# Mutating a minibinder against a DUF7683 domain-containing protein

The target is a DUF7683 domain-containing protein from Streptomycetaceae.

Target sequence: MPPDDLNMVWRISAFRGDHSLHSELPIGKDQLAKLREVVAPDPDDPWYMFSYPVPLDVWSKVNEILHCGPPDPDLEYFISGYAADR

Starting minibinder: SILKGEVLRQYETENGVRFILKVGDKYMSVYFWKEDIDPETWKKIKEKRVLFLTFRFDPKIPRYDLLSVED

Here is the predicted structure of the unmutated complex.
């Protein structure tokens, strides 16, 4: 669990086949908590510090949480986080 | 942990830089503050010359320490 005073940034990111970033949307703390039940991170990485693929078969639940619209089948979607502030 | 990642994309911010890296078979998003980066390395970053990063990451405190770059 990250400290409350640490500025963590979580995003759902869409990548093209050449690994370039197509688009991304921010994920809030409350949304992230709901996402753990849908796209679970590895047990040793509870804060999504690595990037995790979002399977299309759970997209309806992901969209309900994130309001991100329908998936583009030509893109790869990942959930990831990083600390952006000191 | 000390990790090495291939730079796939970078985004300069007001106070630093975000990278999207390939680390083994996984992707990873990392952030480094400009004030923590030596000027020669920062020049390489701004000129988009960096191909690989070596960095320290602590999962208990999700912060990154840039150790070296390869251009």
């Amino acid at each position: 669990m990250p400290p409350d005073d640490l500025n963590m940034v979580w995003r759902i990111s869409a990548f093209r086949g050449d690994h370039s970033l197509h688009s991304e949307l921010p994920i809030g703390k409350d949304q992230l908590a709901k996402l753990r039940e849908v796209v679970a991170p590895d047990p040793d990485d509870p804060w999504y510090m690595f990037s995790y693929p979002v399977p299309l078969d759970v997209w309806s639940k992901v969209n309900e949480i994130l309001h991100c619209g329908p998936p583009d089948p030509d893109l790869e979607y990942f959930i990831s986080g990083y600390a952006a502030d000191r | 942990s000390i990790l090495k990642g291939e730079v796939l994309r970078q985004y300069e911010t007001e106070n630093g830089v975000r990278f999207i890296l390939k680390v083994g078979d996984k992707y990873m998003s990392v952030y480094f503050w400009k004030e923590d980066i030596d000027p020669e390395t920062w020049k390489k970053i701004k000129e988009k010359r960096v191909l690989f990063l070596t960095f320290r990451f602590d999962p208990k405190i999700p912060r990154y320490d840039l150790l070296s770059v390869e251009d």

All structures and binding effects described here are predicted by computation, and none has been measured.

## The binder's sheet and the target's C-terminal tail

Design 1 puts Y11->F into the starting binder, our initial template, and raises predicted affinity. On binder strand 1, the tyrosine rests against target L21, whereas phenylalanine only grazes it. Binder R9 also leaves target L21 and moves away from the like-charged target R16, while binder P59 meets target M49. The benefit may come from these indirect adjustments, since the mutated position itself loses contact. F11 joins the template.

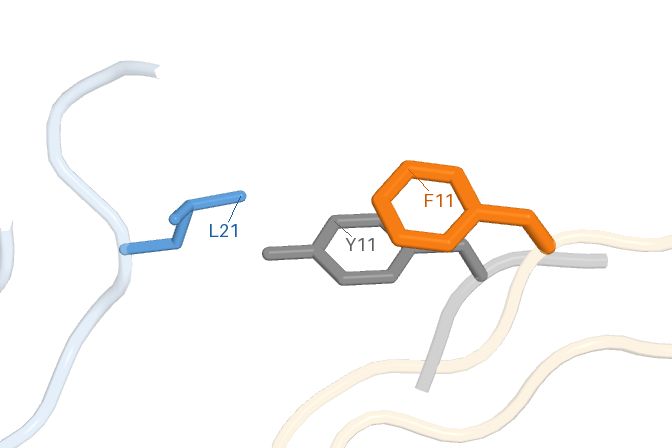
Y11->F beside target L21, with the old side chain in gray, the new one in orange and the target in blue. These views use one predicted model apiece and draw its polar contacts as dashes; a bond that most other predictions lack is treated as absent in the text.

Design 2 makes S29->V, and the binder is predicted to bind worse. The serine, on strand 3, lies against target Y82. Valine trades a hydroxyl for branched, nonpolar bulk, but this variant cannot be placed reliably on the target, so no new contacts explain the loss. The template keeps S29.

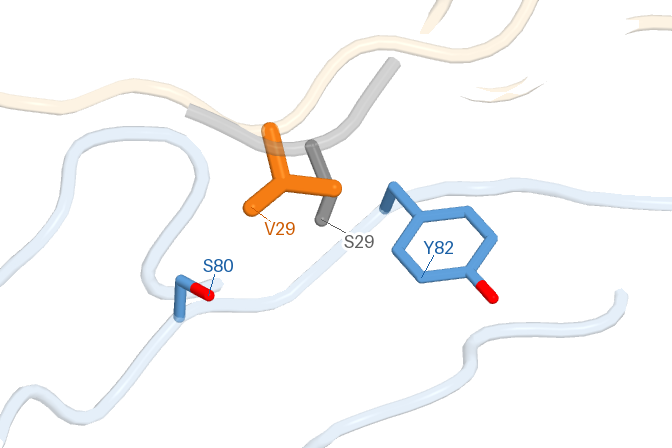
S29->V with target S80 and Y82.

With Y27->R + Y31->L in design 3, the complex is expected to form less readily. On strand 3, R27 preserves the tyrosine's hydrogen bonds to target H19 and S51 and adds a salt bridge to target E76, but no longer nestles against H19. Position 31 switches from target A84 to Y82. Losing either aromatic ring may cost more than an exposed salt bridge repays. Neither mutation is kept.

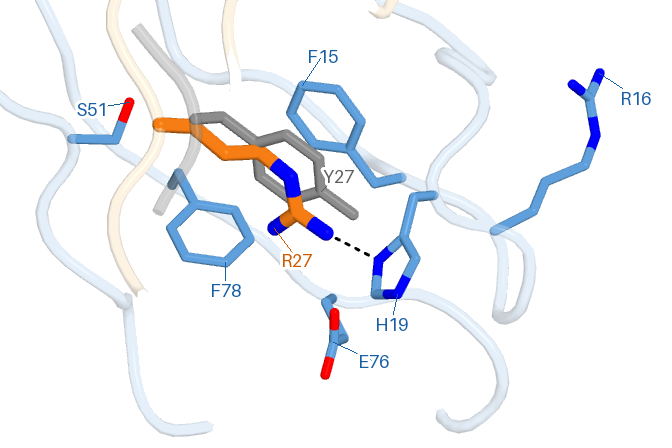
Y27->R among target F15, R16, H19, S51, E76 and F78.

What W33->N produces in design 4 is tighter predicted binding. The tryptophan on strand 3 leans on target D85 and R86, which the smaller asparagine hardly reaches. No new contact explains the gain, although a small polar residue may suit this charged tail better than a bulky ring. N33 enters the template.

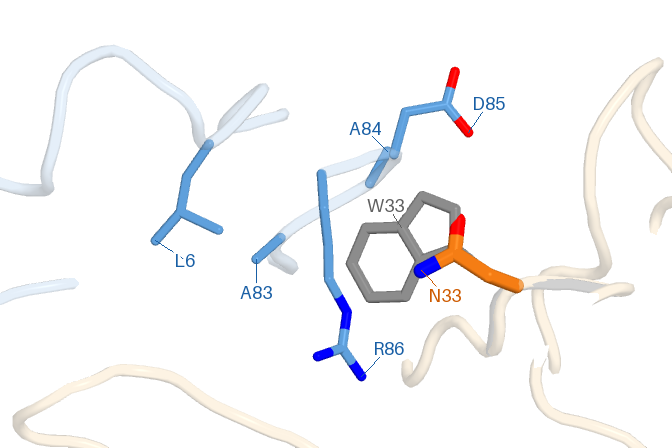
W33->N near target L6 and A83 to R86.

## Target F15, L21 and the loop around D45

Design 5 sets I20->N + P59->F against the template, and its computed binding is far inferior. On strand 2, I20 touches target F15 and L21, while the polar asparagine keeps only F15. Binder loop residue P59 fits against target D45 and M49, but phenylalanine finds no lasting partner, and the whole binder shifts. Either mutation could be responsible, and both are dropped.

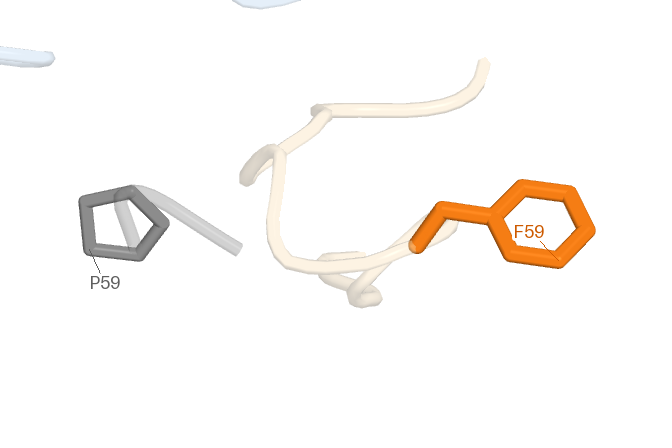
P59->F, with the old binder laid onto the new pose and no target residue close enough to draw.

After S29->I + P59->F in design 6, the modelled binder holds the target far more loosely than the template does. I29 adds target S80 to the serine's contact with Y82. F59 stays by target D45 but exchanges M49 for F50, and binder F57 loses its own contact with F50. The new ring may be displacing its neighbour, though this pair cannot separate the two mutations. The template stands.

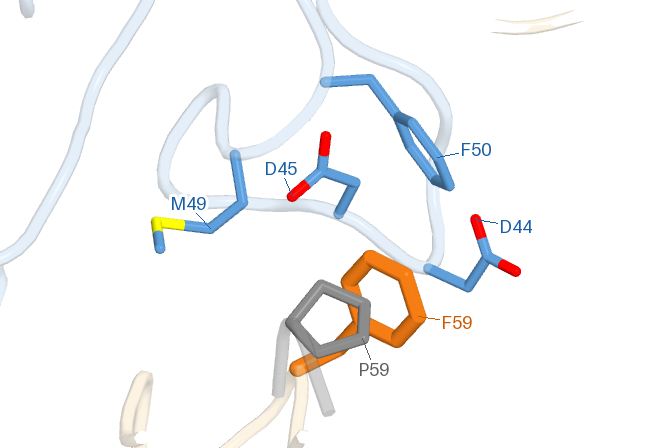
P59->F with target D44, D45, M49 and F50.

In design 7, R9->E keeps predicted affinity at about the template's level. The arginine on strand 1 only brushes target L21, and glutamate sits more closely against it. Tolerance of a reversed charge suggests that the charge here matters little in this template. R9 stays.

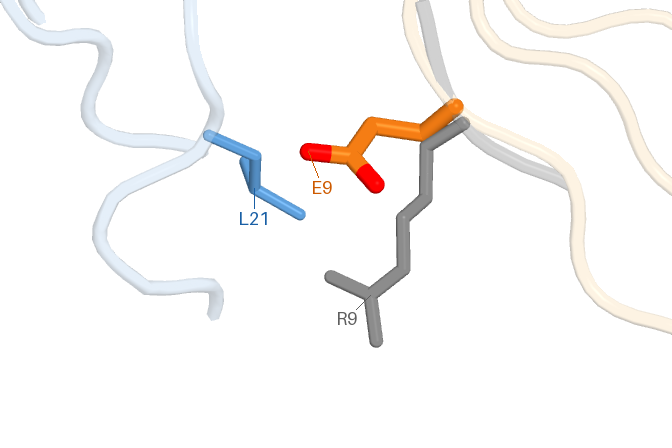
R9->E beside target L21.

## The central strands and the target's aromatic residues

If K26->R + S29->I is made, as in design 8, the binder is predicted to bind better. Where K26 merely skims target S51, R26 forms a salt bridge with target D42, lies against F50 and hydrogen-bonds to Y52. I29 spreads over target F15, S80 and Y82, where serine meets only Y82. Both strand 3 mutations plausibly contribute, and both enter the template. Design 6 also carries I29, so the gap between these designs lies in the accompanying mutations.

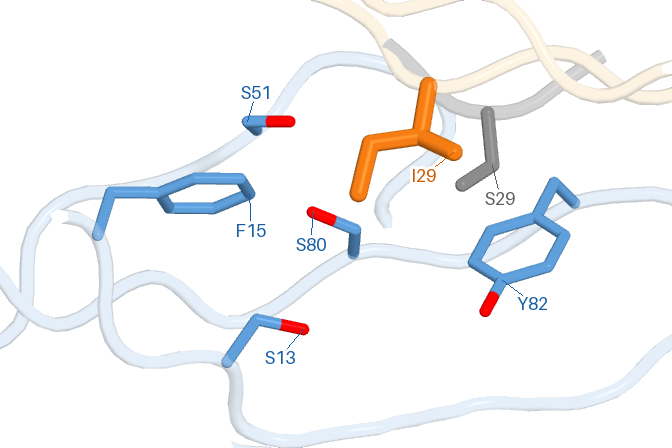
S29->I among target S13, F15, S51, S80 and Y82.

When the binder undergoes Y27->F + E35->D in design 9, its complex is expected to form more readily. F27 retains the contacts with target H19 and F78 and the backbone hydrogen bond to target S51. The tyrosine hydroxyl has no bond to the target in this template, which may make it dispensable. Loop residue 35 gives up a marginal contact with target R86, while binder E14 and N15 gain backbone hydrogen bonds to target D85. Neither mutation can be credited alone, and the template takes both.

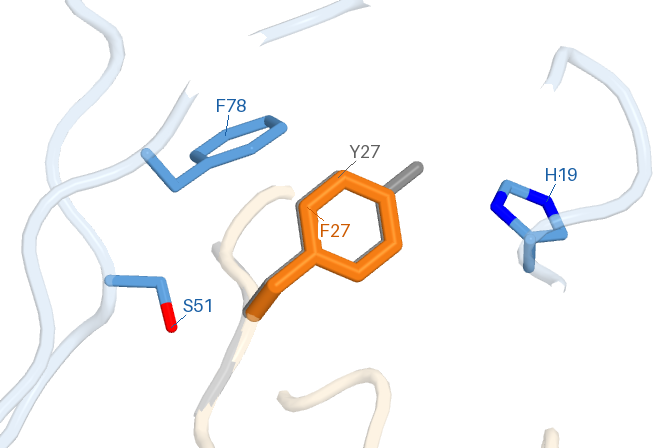
Y27->F with target H19, S51 and F78.

Design 10 carries I20->N alone, which produces much weaker predicted binding. Isoleucine presses against the ring of target F15, but asparagine scarcely meets it. Binder L8 also loses target H19, and binder T13 and E14 lose their hydrogen bonds to target D85. An amide is probably a poor substitute on this nonpolar patch, where it sheds water without finding a partner. I20 remains.

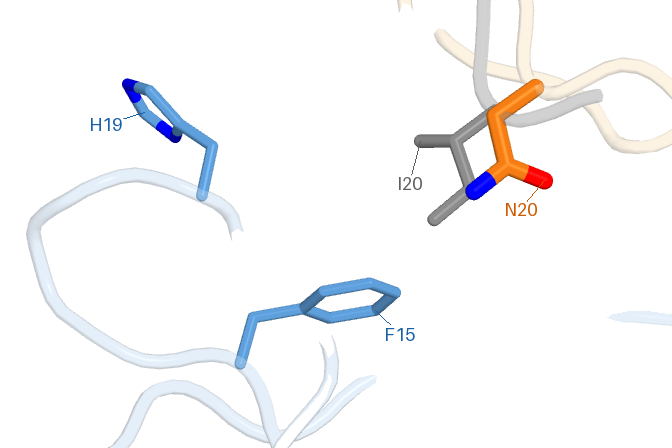
I20->N beside target F15 and H19.

## The target's D42 to F50 loop and F15 patch

Design 11, the P59->F + I61->T variant, is far inferior to the template in computed binding. Here P59 touches target D45, and F59 extends to M49 and F50 as well. However, binder F57 loses target F50, and binder K60 loses target D44 and P46. T61 gives up the isoleucine's faint contact with target P3. The larger ring may gain its contacts at the expense of its neighbours. Both mutations are discarded.

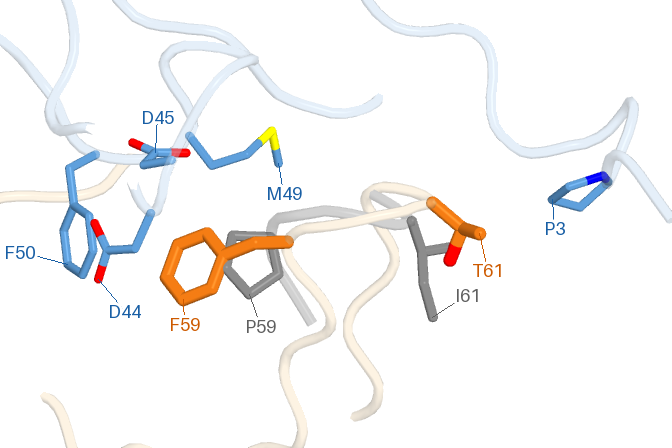
P59->F + I61->T with target P3, D44, D45, M49 and F50.

After E47->A + P59->F in design 12, the binder's predicted grip is much looser than the template's. Position 47, on the binder's helix, has no stable contact with the target before or after. F59 keeps target D45 and adds F50, but binder L8 loses target H19, and the bonds from binder T13 and E14 to target D85 disappear. Suspicion falls on P59->F, although an indirect effect from the helix is possible. The template is unchanged.

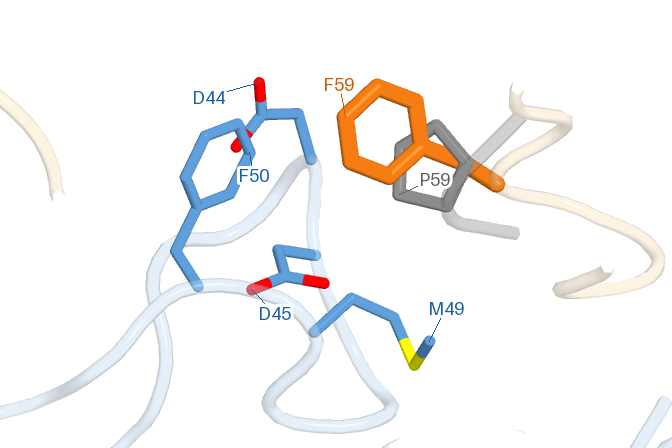
P59->F near target D44, D45, M49 and F50.

Relative to the template, V23->I + P59->F in design 13 sharply lowers predicted affinity. V23 on strand 2 sits against target F50, yet the larger isoleucine makes only glancing contact. F59 hovers near target D44, D45 and W47 without the proline's close fit to D45. Proline restricts the backbone, so replacing it may unsettle the binder's loop. Neither mutation is carried forward.

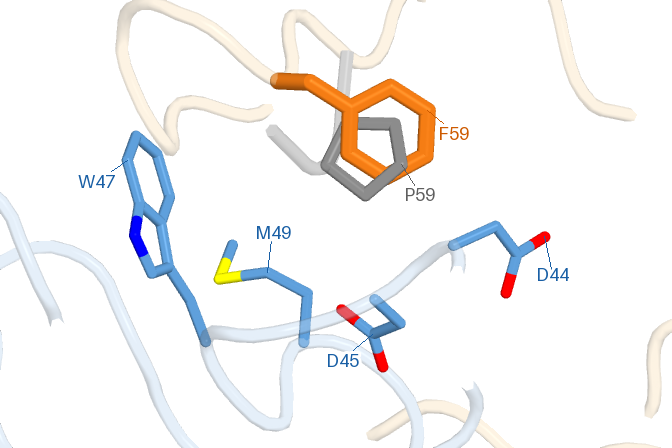
P59->F with target D44, D45, W47 and M49.

With I20->N + T41->S, design 14 is predicted to bind far worse. Position 20 again nearly loses target F15, and binder R9 loses its bonds to target D18. Neither threonine nor serine at helix position 41 engages the target consistently. Design 10 shows that I20->N is enough for a large loss, so there is no need to blame the helix. The template stays.

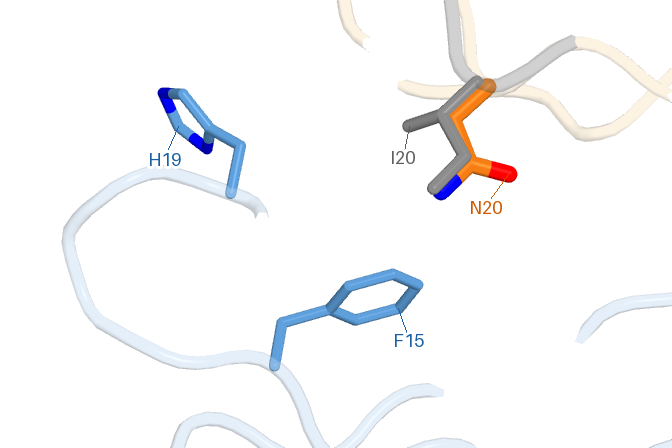
I20->N near target F15 and H19.

Design 15 applies I20->N + P59->F to the current template, and the complex is expected to form far less readily. N20 withdraws from target F15, position 59 moves from target D45 to W47, and binder R9 loses its salt bridge to target D18. The mutations adopted since design 5 do not rescue this pair, which is dropped again.

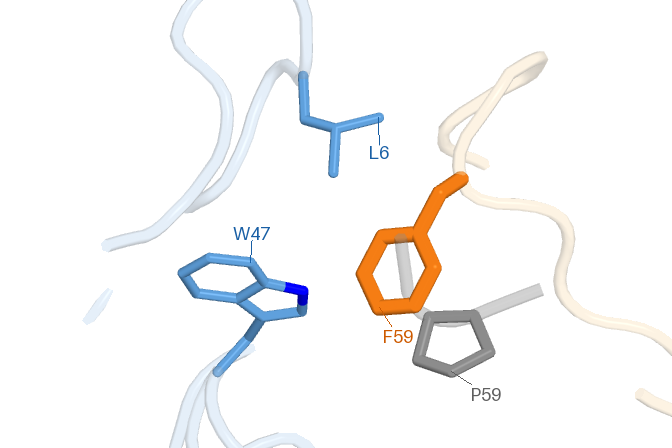
P59->F near target L6 and W47, with the old binder laid onto the new pose.

## Charged and nonpolar contacts across the sheet

What R26->M produces in design 16 is far weaker modelled binding. Arginine both pairs with target D42 and lies along F50. Methionine offers a long nonpolar chain but no charge, which points to the salt bridge as important. This remains an inference, since the variant has no dependable bound structure. The template keeps R26.

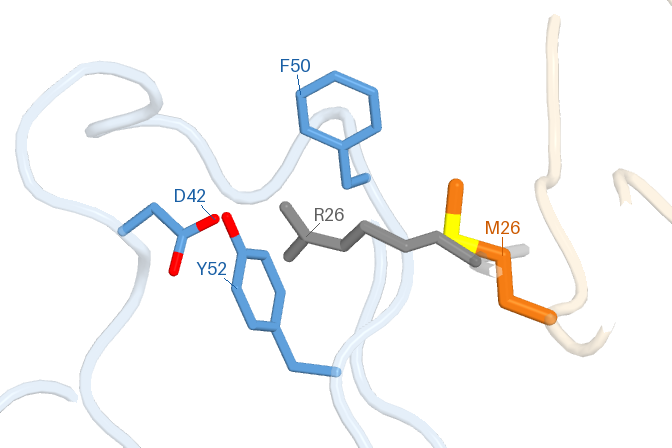
R26->M with target D42, F50 and Y52.

Design 17 compares V23->E + I29->T with the template, and its predicted binding is greatly inferior. E23 abandons the valine's contact with target F50, while T29 keeps target Y82 but loses S80. Both mutations put polar groups where nonpolar side chains fit, and glutamate may also be unwelcome near the target's acidic loop. Their effects cannot be separated, and neither is kept.

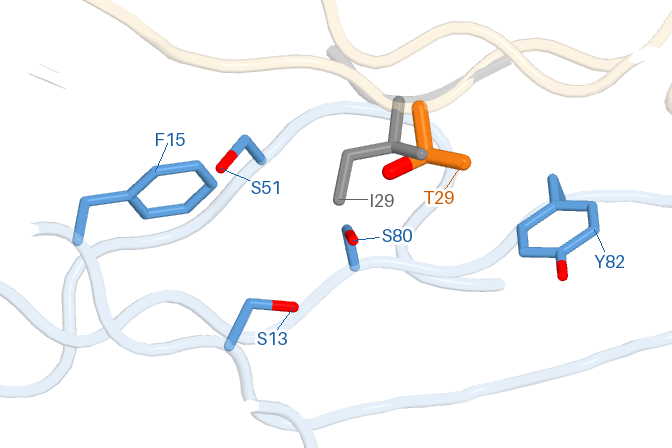
I29->T among target S13, F15, S51, S80 and Y82.

After R9->A + N15->L in design 18, the binder is predicted to hold on far more loosely. In this template R9 forms a salt bridge with target D18 and a hydrogen bond to its backbone, whereas alanine just grazes target H19. Binder loop residue N15 hydrogen-bonds to target D85 and R86, and leucine keeps neither bond. Either loss could matter: the tolerance seen in design 7 belongs to a template in which R9 does not engage D18. Both mutations are rejected.

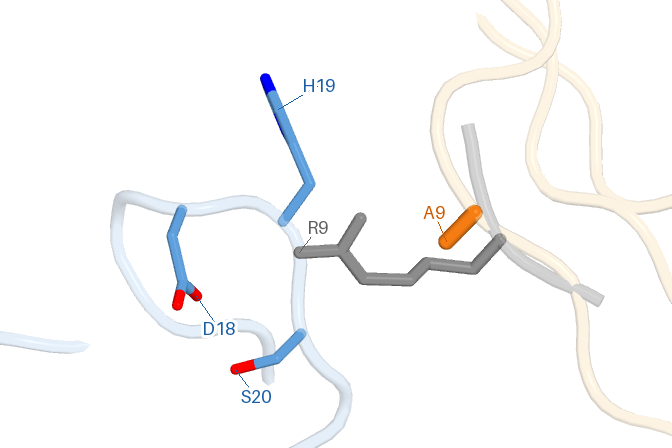
R9->A beside target D18, H19 and S20.

## The whole interface

The best binder overall is design 9, which carries Y11->F + K26->R + Y27->F + S29->I + W33->N + E35->D. It is predicted to bind far better than the starting binder, and its interface is modelled with confidence.

Final sequence: SILKGEVLRQFETENGVRFILKVGDRFMIVYFNKDDIDPETWKKIKEKRVLFLTFRFDPKIPRYDLLSVED

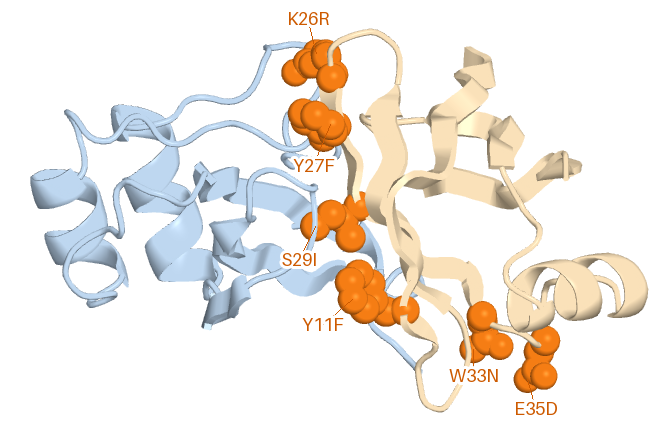
The final complex, with the target in pale blue, the binder in pale orange and the side chains that differ from the start as orange spheres.

The predictions favor a nonpolar binder sheet over the target's aromatic residues: I20 against target F15, V23 against F50, an aromatic residue at 27 against H19 and F78, and I29 against S80 and Y82. The evidence is most direct for I20. At position 29, hydrophobicity alone seems insufficient, since valine fares worse than serine and isoleucine is favored only in the design that also has R26.

Around this core, they favor arginine at binder position 26 to pair with target D42, and proline at 59 beside target D45. They also support keeping binder R9 and N15 for polar bonds to target D18 and the tail. Phenylalanine is preferred to tyrosine at binder position 11, and asparagine to tryptophan at 33, although each touches the target less.

The mutations to avoid, by these predictions, are I20->N, R26->M and the polar pair V23->E + I29->T, along with R9->A + N15->L and, less severely, S29->V and Y27->R + Y31->L. P59->F is never tested alone, but every design containing it has far weaker predicted binding, even when the ring gains contacts of its own.